The starting design is an 89-residue minibinder that lays its third and fourth helices against a helical surface of an endopeptidase from Burkholderiaceae.

Starting binder: DEEVTEEDKKEFAEAAKENGLDLTPEQVQEALEAAEEDDDDEVHPAYQFIAWSIKLLIRLAKDADKEVRKALFRMLGREFVEKLRALLQ

Target: MSDDFNPTDLNAIEEQRATQREQSRFDAAVELEDIRWLMSSKRGRRLMWRLLGDAGLYQQSFNGNTNWSIFNEGKRSIALRLTAQIHTIDNGAELYAQMANEAKVKEKPNG

This is the structural model for those sequences.
Amino acid sequence: MSDDFNPTDLNAIEEQRATQREQSRFDAAVELEDIRWLMSSKRGRRLMWRLLGDAGLYQQSFNGNTNWSIFNEGKRSIALRLTAQIHTIDNGAELYAQMANEAKVKEKPNG
Amino acid sequence: DEEVTEEDKKEFAEAAKENGLDLTPEQVQEALEAAEEDDDDEVHPAYQFIAWSIKLLIRLAKDADKEVRKALFRMLGREFVEKLRALLQ
């Protein structure tokens, strides 16, 4: 059990695939509600902006190294999916613009 | 800010397990150590992804209250596990 990084049970894999499909639909709805909640405050928008930036929304994802490229494409795909989900919520485009604007206007530390 | 604690690794592993990936804190530590290797060309993408994911969550949760931290882990845990499964194929 301590080194079960690899799936070694075919039945468990098949069962997990079926569960994942159904749970993915439910989780998508829950995630959209979490995104709406997070985007509703300035603090939440700041956190999302940092998440999108760290995930490499604008970073190069390819350098000829297969492992590095796979890793970076994985990060960027998360940022792209979150961005798409943000645009799905009510006023998503306005909230995204507000988030980006707040990130550009962040102040230097108050003395 | 710079150090991943034992509690952080446990919390990350629990979030992965809740999303269907049986990951242990020891495996998280192995990924962190592998990602510290100075040759990213030889590091398996799953290890890099685990190390990145937990460091990101810690950085984001640093100023977060408990509810925000839980929402971040819930929202991101599914995405992380989905990608980890793809990387482990």

Binder helix 3 runs from the target's Phe71, past Ile78, to Leu51 and Leu47, while helix 4 covers the target's Trp37 and Leu38. Salt bridges to target Asp34, Asp54 and Arg81 border this largely hydrophobic surface. All structures and binding effects here are computed estimates, and only experiments could confirm them. Each trial makes substitutions in the parent, the best binder so far.

## Trial 1: Position 75

In helix 4, p.Met75Leu replaces a side chain resting against target Ile35, Leu38 and Met48. The change is predicted to be tolerated, without gain, and the parent stays. Leucine touches target Glu31, Asp34 and Ile35, apparently an even trade.

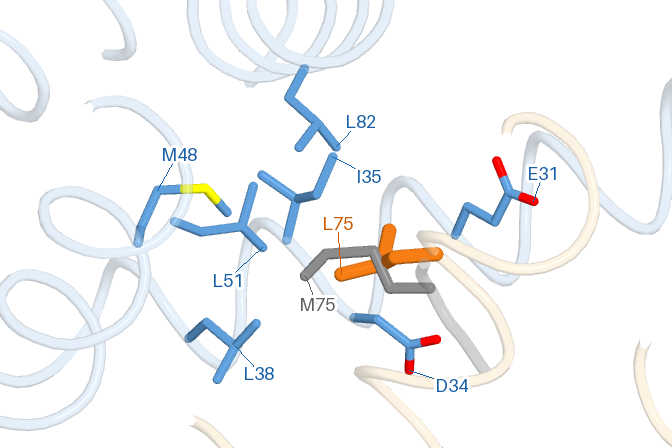
The site of p.Met75Leu, with the old side chain gray, the new one orange and target residues, including Ile35, Leu38 and Met48, blue. Dashes in these pictures mark polar contacts in a single prediction; some don't hold up in repeat predictions, and the text doesn't count them.

## Trial 2: Position 26

The substitution p.Glu26Asn alters a helix 2 residue with no consistent target contact. The modelled interface is about as good as before, so glutamate stays. Asparagine finds no lasting partner either, which probably explains the indifference.

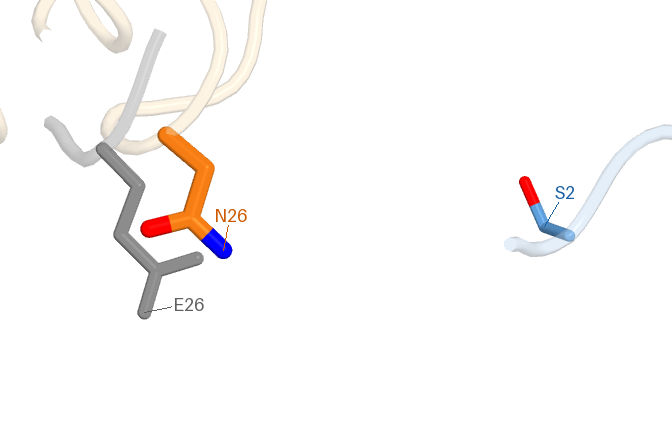
The site of p.Glu26Asn, with target Ser2.

## Trial 3: Positions 83 and 87

Helix 4 receives p.Lys83Glu and p.Leu87Met. The lysine hydrogen-bonds to target Ser77 and touches Ile78, while the leucine grazes target Ile70. The modelled interface improves, and both are kept. Glutamate retains the hydrogen bond, meets target Gly74 and forms a salt bridge with Arg81; methionine settles against target Ile70. Complementary charge, longer hydrophobic reach or both could be responsible.

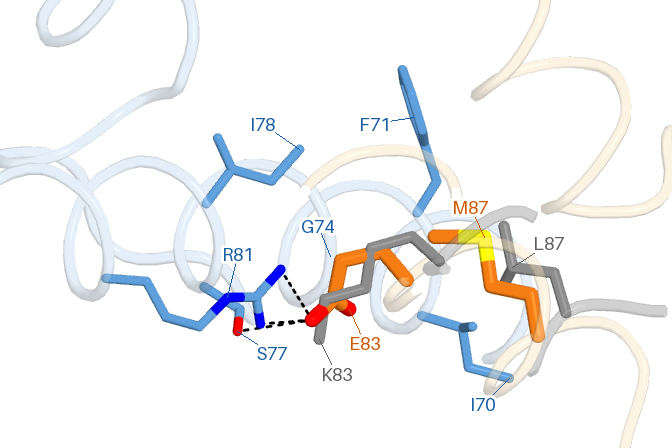
Substitutions p.Lys83Glu and p.Leu87Met, with target Ile70, Ser77 and Arg81.

## Trial 4: Positions 45 and 59

In helix 3, p.Pro45Lys replaces a proline lying against target Asn67, Ile70 and Phe71, and p.Arg59Tyr replaces an arginine paired with target Asp54, near Arg50. By the model, this variant is far less likely to bind, and it is discarded. It cannot be placed reliably on the target. Charge entering a hydrophobic patch and a lost salt bridge are both plausible causes.

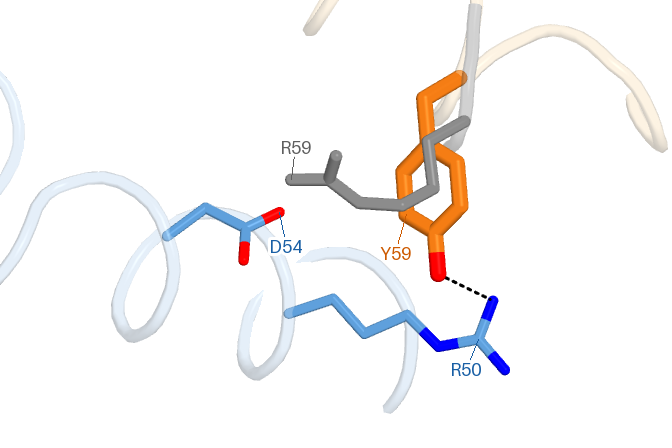
The site of p.Arg59Tyr, with target Arg50 and Asp54.

## Trial 5: Position 52

Midway along helix 3, p.Trp52Asn replaces a ring that contacts target Ala55, Phe71 and Lys75 and hydrogen-bonds to Asp54. This is predicted to be severely damaging, so tryptophan stays. No dependable bound arrangement emerges; small, polar asparagine presumably cannot fill the space between the target's helices.

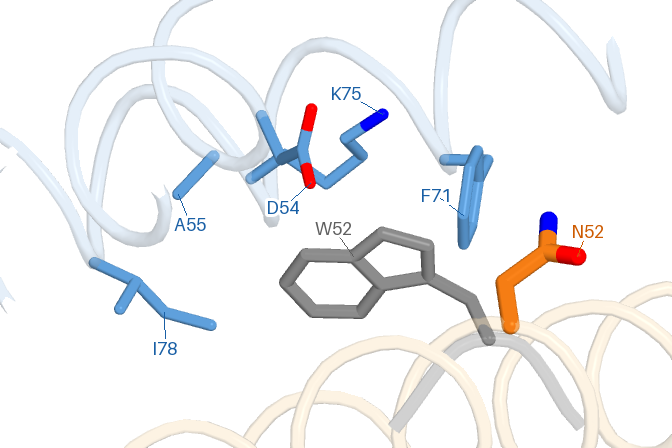
The site of p.Trp52Asn, with target Asp54, Ala55, Phe71 and Lys75.

## Trial 6: Position 63

With p.Asp63Phe, an aromatic ring replaces the helix 3 salt-bridge partner of target Arg50. Predicted binding hardly changes, and the parent stands. Phenylalanine lies against target Leu47 and Arg50, and its backbone hydrogen-bonds to Arg43, perhaps compensating for the charge pair.

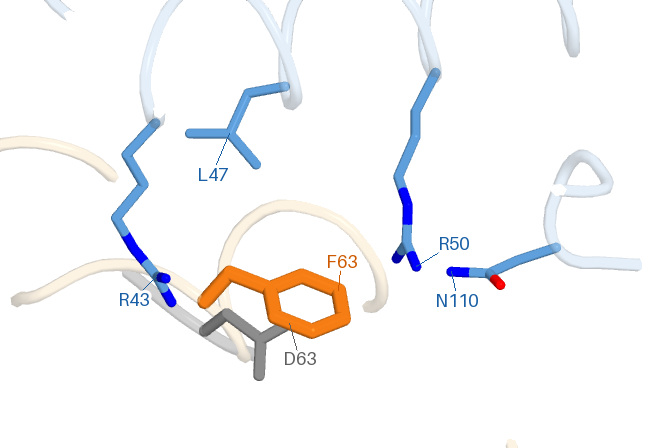
The site of p.Asp63Phe, with target Arg43, Leu47 and Arg50.

## Trial 7: Position 49

The substitution p.Phe49Met changes a helix 3 residue nestled among target Phe71, Gly74, Lys75 and Ile78. It is expected to help and joins the parent. Methionine touches the same residues, so these contacts alone do not explain the gain. A flexible chain may fit the hollow over the glycine better than a rigid ring.

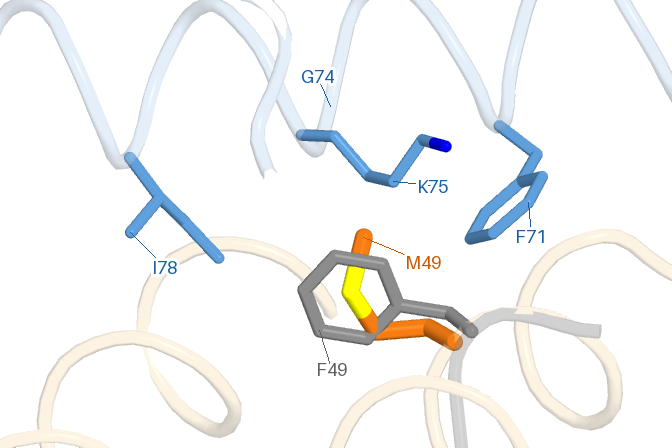
The site of p.Phe49Met, with the old binder overlaid on the new pose beside target Phe71, Gly74, Lys75 and Ile78.

## Trial 8: Position 71

In helix 4, p.Ala71Val enlarges a residue touching target Trp37. The change is predicted to be advantageous and is carried forward. Valine also reaches target Asp34, while binder Met75 and Leu76 regain contact with target Ile35 and Leu51, respectively. The extra methyl groups probably fill spare room.

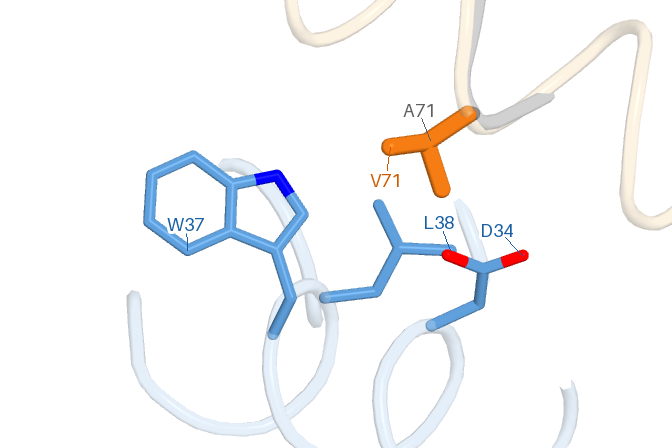
The site of p.Ala71Val, with target Asp34, Trp37 and Leu38.

## Trial 9: Positions 43, 49, 64 and 83

This trial combines p.Val43Tyr, p.Met49Phe, p.Ala64Ser and p.Glu83Gln. The valine and alanine, both in loops, skim target Asn67 and Arg43, respectively. The methionine and glutamate meet target Gly74 and Ile78, with glutamate also bridging to Arg81. The modelled interface deteriorates sharply, and none is kept.

The binder shifts: tyrosine meets target Asn67 and Trp68, while binder Asp40 and Gln48 lose that tryptophan. Glutamine lacks the salt bridge, serine makes only glancing contact, and phenylalanine keeps methionine's neighbors. Crowding by tyrosine may compound the return of the less favored phenylalanine.

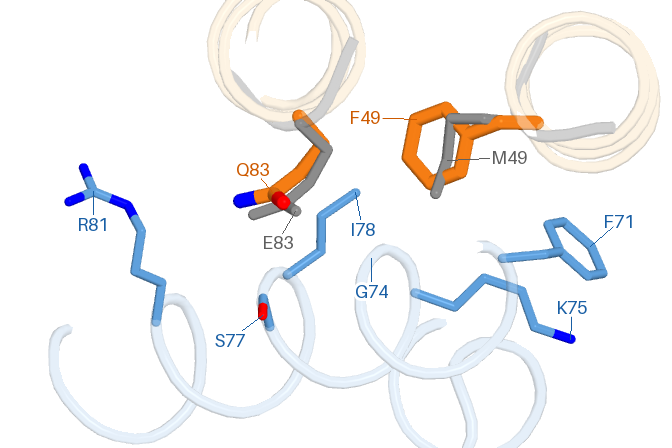
Substitutions p.Met49Phe and p.Glu83Gln, with target Phe71, Gly74, Ile78 and Arg81.

## Trial 10: Positions 56, 59, 63 and 74

Helix 3 takes p.Leu56Met, p.Arg59Lys and p.Asp63Gln, and helix 4 takes p.Arg74Tyr. The leucine touches target Asp54, the arginines pair with target Asp54 and Asp34, and the aspartate's backbone bonds to target Arg43. Together the changes are expected to hurt and are dropped.

Methionine adds target Leu51, lysine preserves its salt bridge, and glutamine hydrogen-bonds to target Arg50. However, tyrosine scarcely reaches target Asp34, and binder Met75 loses target Leu38, Met48 and Leu82. The helix 4 losses may outweigh the gains.

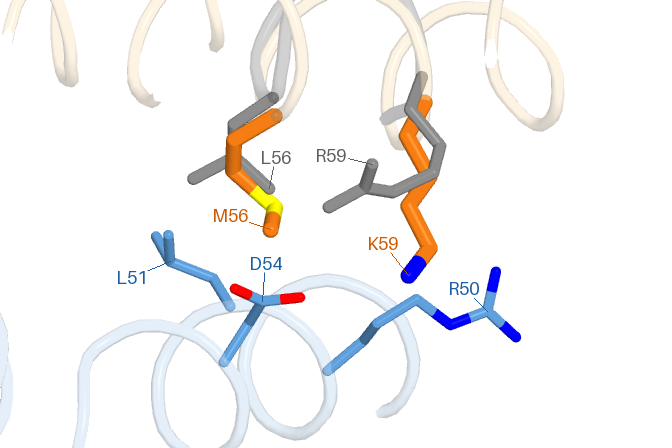
Substitutions p.Arg59Lys and p.Leu56Met, with target Arg50, Leu51 and Asp54.

## Trial 11: Position 74

On its own, p.Arg74Phe replaces the helix 4 partner of target Asp34. The design is less likely to bind, by the model, so arginine remains. Phenylalanine only brushes target Val30 and Asp34, and binder Trp52 loses its hydrogen bond to target Asp54. A nonpolar ring seems a poor match for this acidic spot.

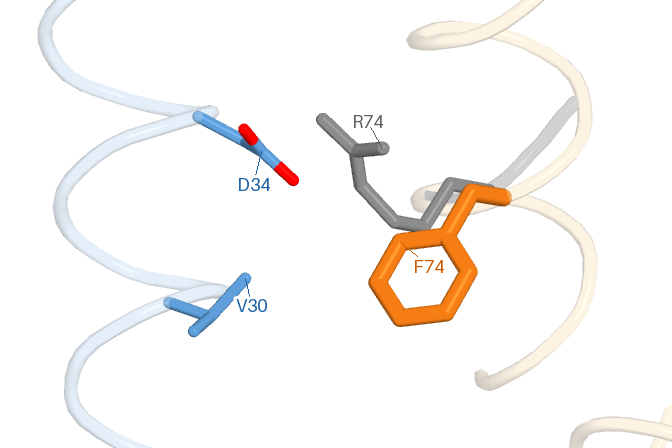
The site of p.Arg74Phe, with target Val30 and Asp34.

## Trial 12: Positions 74 and 82

Both p.Arg74Lys and p.Glu82Asp conserve charge in helix 4, where the arginine pairs with target Asp34 and the glutamate leans on target Arg81. The pair is predicted to be damaging and is set aside. Lysine keeps the salt bridge, but the shorter aspartate hardly reaches target Arg81. Length or shape therefore seems to matter at one or both positions.

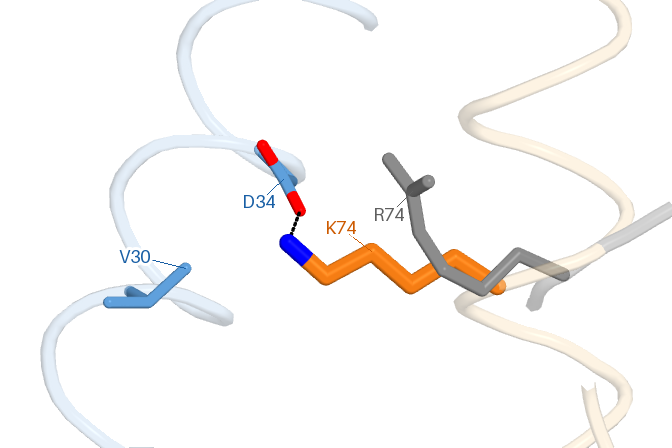
The site of p.Arg74Lys, with target Val30 and Asp34.

## Trial 13: Position 22

The loop substitution p.Asp22Asn neutralizes a residue without a stable target partner. It is expected neither to help nor to hurt, and is not kept. Asparagine hydrogen-bonds to target Gln16, while binder Asp63 loses its backbone bond to target Arg43, possibly cancelling any benefit.

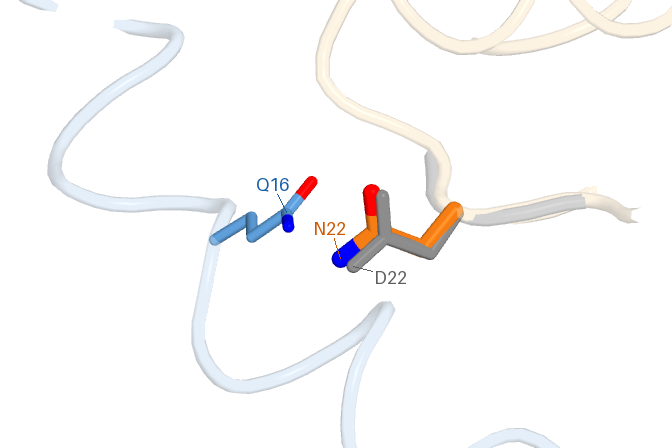
The site of p.Asp22Asn, with the old binder overlaid on the new pose beside target Gln16.

## Trial 14: Positions 59 and 78

Here p.Arg59Leu in helix 3 and p.Arg78Met in helix 4 replace arginines paired with target Asp54 and Glu31, respectively. The combination is expected to hurt greatly, and the parent is retained. The model finds no convincing placement. Leaving both acids without their partners is a likely cause, though the effects cannot be separated.

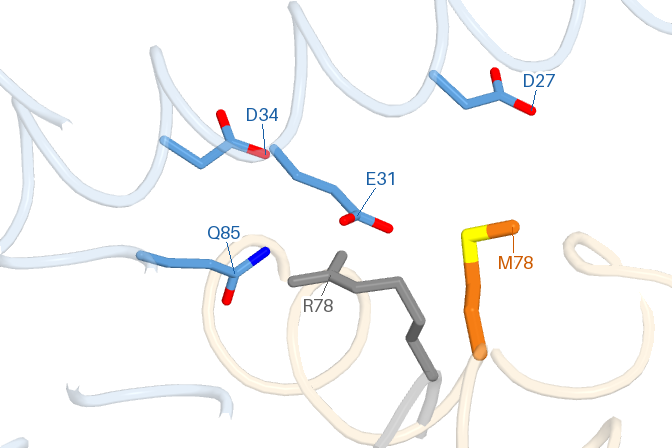
The site of p.Arg78Met, with target Asp27, Glu31 and Asp34.

## Trial 15: Positions 48, 68, 76 and 80

In helix 3, p.Gln48Leu changes a residue against target Trp68 and Phe71. In helix 4, p.Leu76Met changes a neighbor of target Leu51, while p.Val68Gly and p.Phe80Val trim residues that graze target Leu47 and Ile78, respectively. By the model, the result is more likely to bind, and it becomes the parent.

Leucine offers the same aromatic rings a nonpolar surface, and methionine spans target Leu51 and Ile78. The trimmed positions remain marginal contacts. Binder Leu72 now meets target Leu38, binder Asp63 pairs with target Arg50, and binder Arg78 moves its salt bridge to target Asp34. The helices may seat better, but no single substitution can be credited.

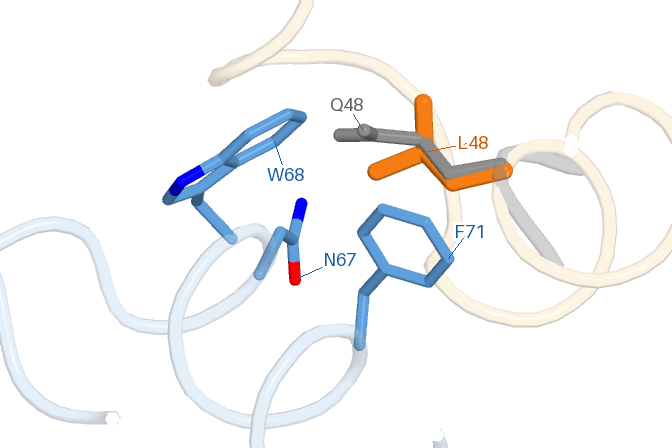
The site of p.Gln48Leu, with target Asn67, Trp68 and Phe71.

## Trial 16: Positions 63 and 83

Two charges reverse: p.Asp63Arg in helix 3, opposite target Arg46 and Arg50, and p.Glu83Arg in helix 4, opposite target Arg81. Both acids form salt bridges there. The reversals are predicted to be tolerated, without displacing the parent. Binder Arg63 lies against target Arg50 despite their like charges, and binder Arg83 against target Gly74, Ser77 and Ile78. Packing by the long side chains may offset the lost bridges.

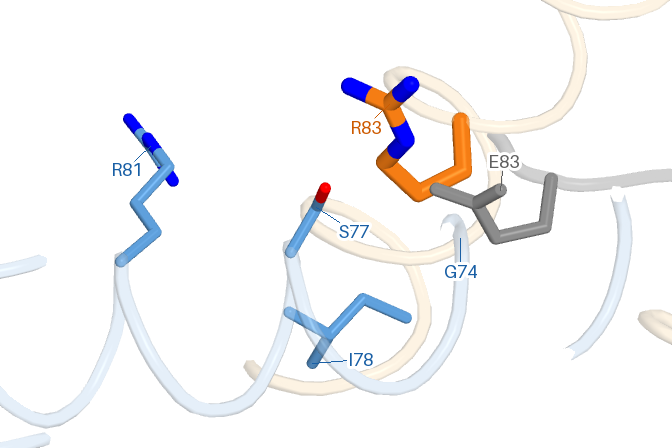
The site of p.Glu83Arg, with target Gly74, Ser77, Ile78 and Arg81.

## Trial 17: Position 67

Early in helix 4, p.Glu67Pro replaces a residue resting on target Trp37. The modelled interface holds level, and glutamate stays. Proline keeps that contact, and is probably accommodated because a helix's first turn does not need its backbone hydrogen-bond donors.

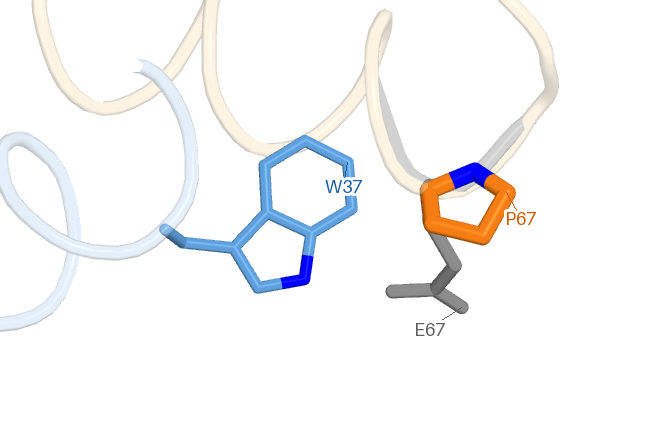
The site of p.Glu67Pro, with target Trp37.

## Trial 18: Positions 67, 74, 78 and 82

Helix 4 receives p.Glu67Tyr, p.Arg74Phe, p.Arg78Lys and p.Glu82Asp. The glutamates touch target Trp37 and Arg81, respectively, and both arginines pair with target Asp34. The modelled interface deteriorates, so the set is rejected. Tyrosine stays on target Trp37, aspartate draws back from target Arg81, and phenylalanine and lysine touch target Glu31. Neither bridges to target Asp34, a likely contributor given the earlier result for p.Arg74Phe alone.

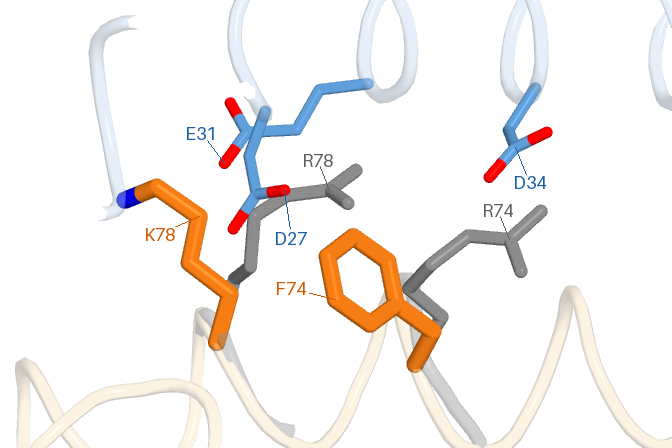
Substitutions p.Arg78Lys and p.Arg74Phe, with the old binder overlaid on the new pose beside target Asp27, Glu31 and Asp34.

## Trial 19: Position 40

The substitution p.Asp40Ala shortens a loop residue lying against target Trp68. The variant is about as likely to bind, by the model, and is not adopted. Alanine still touches the ring, suggesting that the carboxylate adds little.

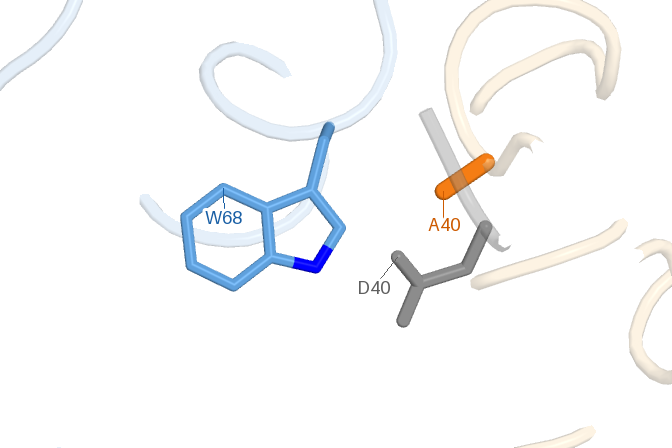
The site of p.Asp40Ala, with target Trp68.

## The resulting design

The best design carries p.Gln48Leu, p.Phe49Met, p.Val68Gly, p.Ala71Val, p.Leu76Met, p.Phe80Val, p.Lys83Glu and p.Leu87Met. Its interface is confidently modelled, and it is predicted to be far more likely to bind than the starting design.

Final binder: DEEVTEEDKKEFAEAAKENGLDLTPEQVQEALEAAEEDDDDEVHPAYLMIAWSIKLLIRLAKDADKEGRKVLFRMMGREVVEELRAMLQ

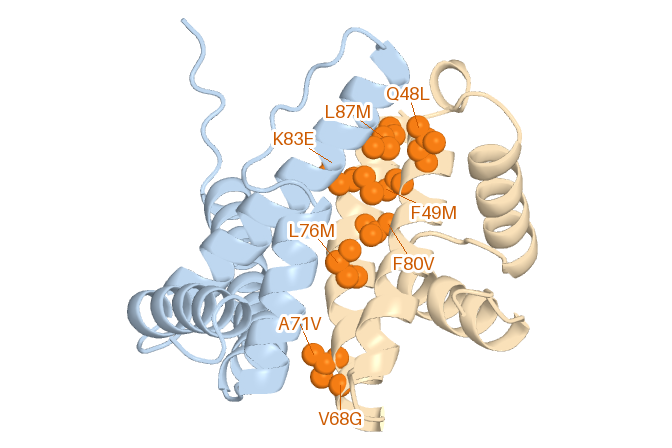
The final complex, with the target pale blue, the binder pale orange and side chains that differ from the start as orange spheres.

The predictions favor a hydrophobic face on helix 3, anchored by binder Trp52, with flexible Met49 over target Gly74 and Ile78. Binder Pro45 and Leu48 cover the patch around target Phe71, and binder Leu56 and Leu60 cover target Leu51. On helix 4, valine is preferred to alanine at position 71, beside target Trp37. Binder Met75, Met76 and Met87 extend the nonpolar surface, though their individual benefits are unproven.

The predictions also favor keeping arginines opposite the target's acids: most directly binder Arg74 at target Asp34, and, from combined substitutions only, binder Arg59 at target Asp54 and binder Arg78 near target Glu31 and Asp34. Charge appears more negotiable at binder positions 40, 63, 67 and 83. The modelled results argue against a small polar residue at binder position 52 or an aromatic ring at 74 and, less conclusively, against charge at 45, bulk at 43 or a shorter acid at 82.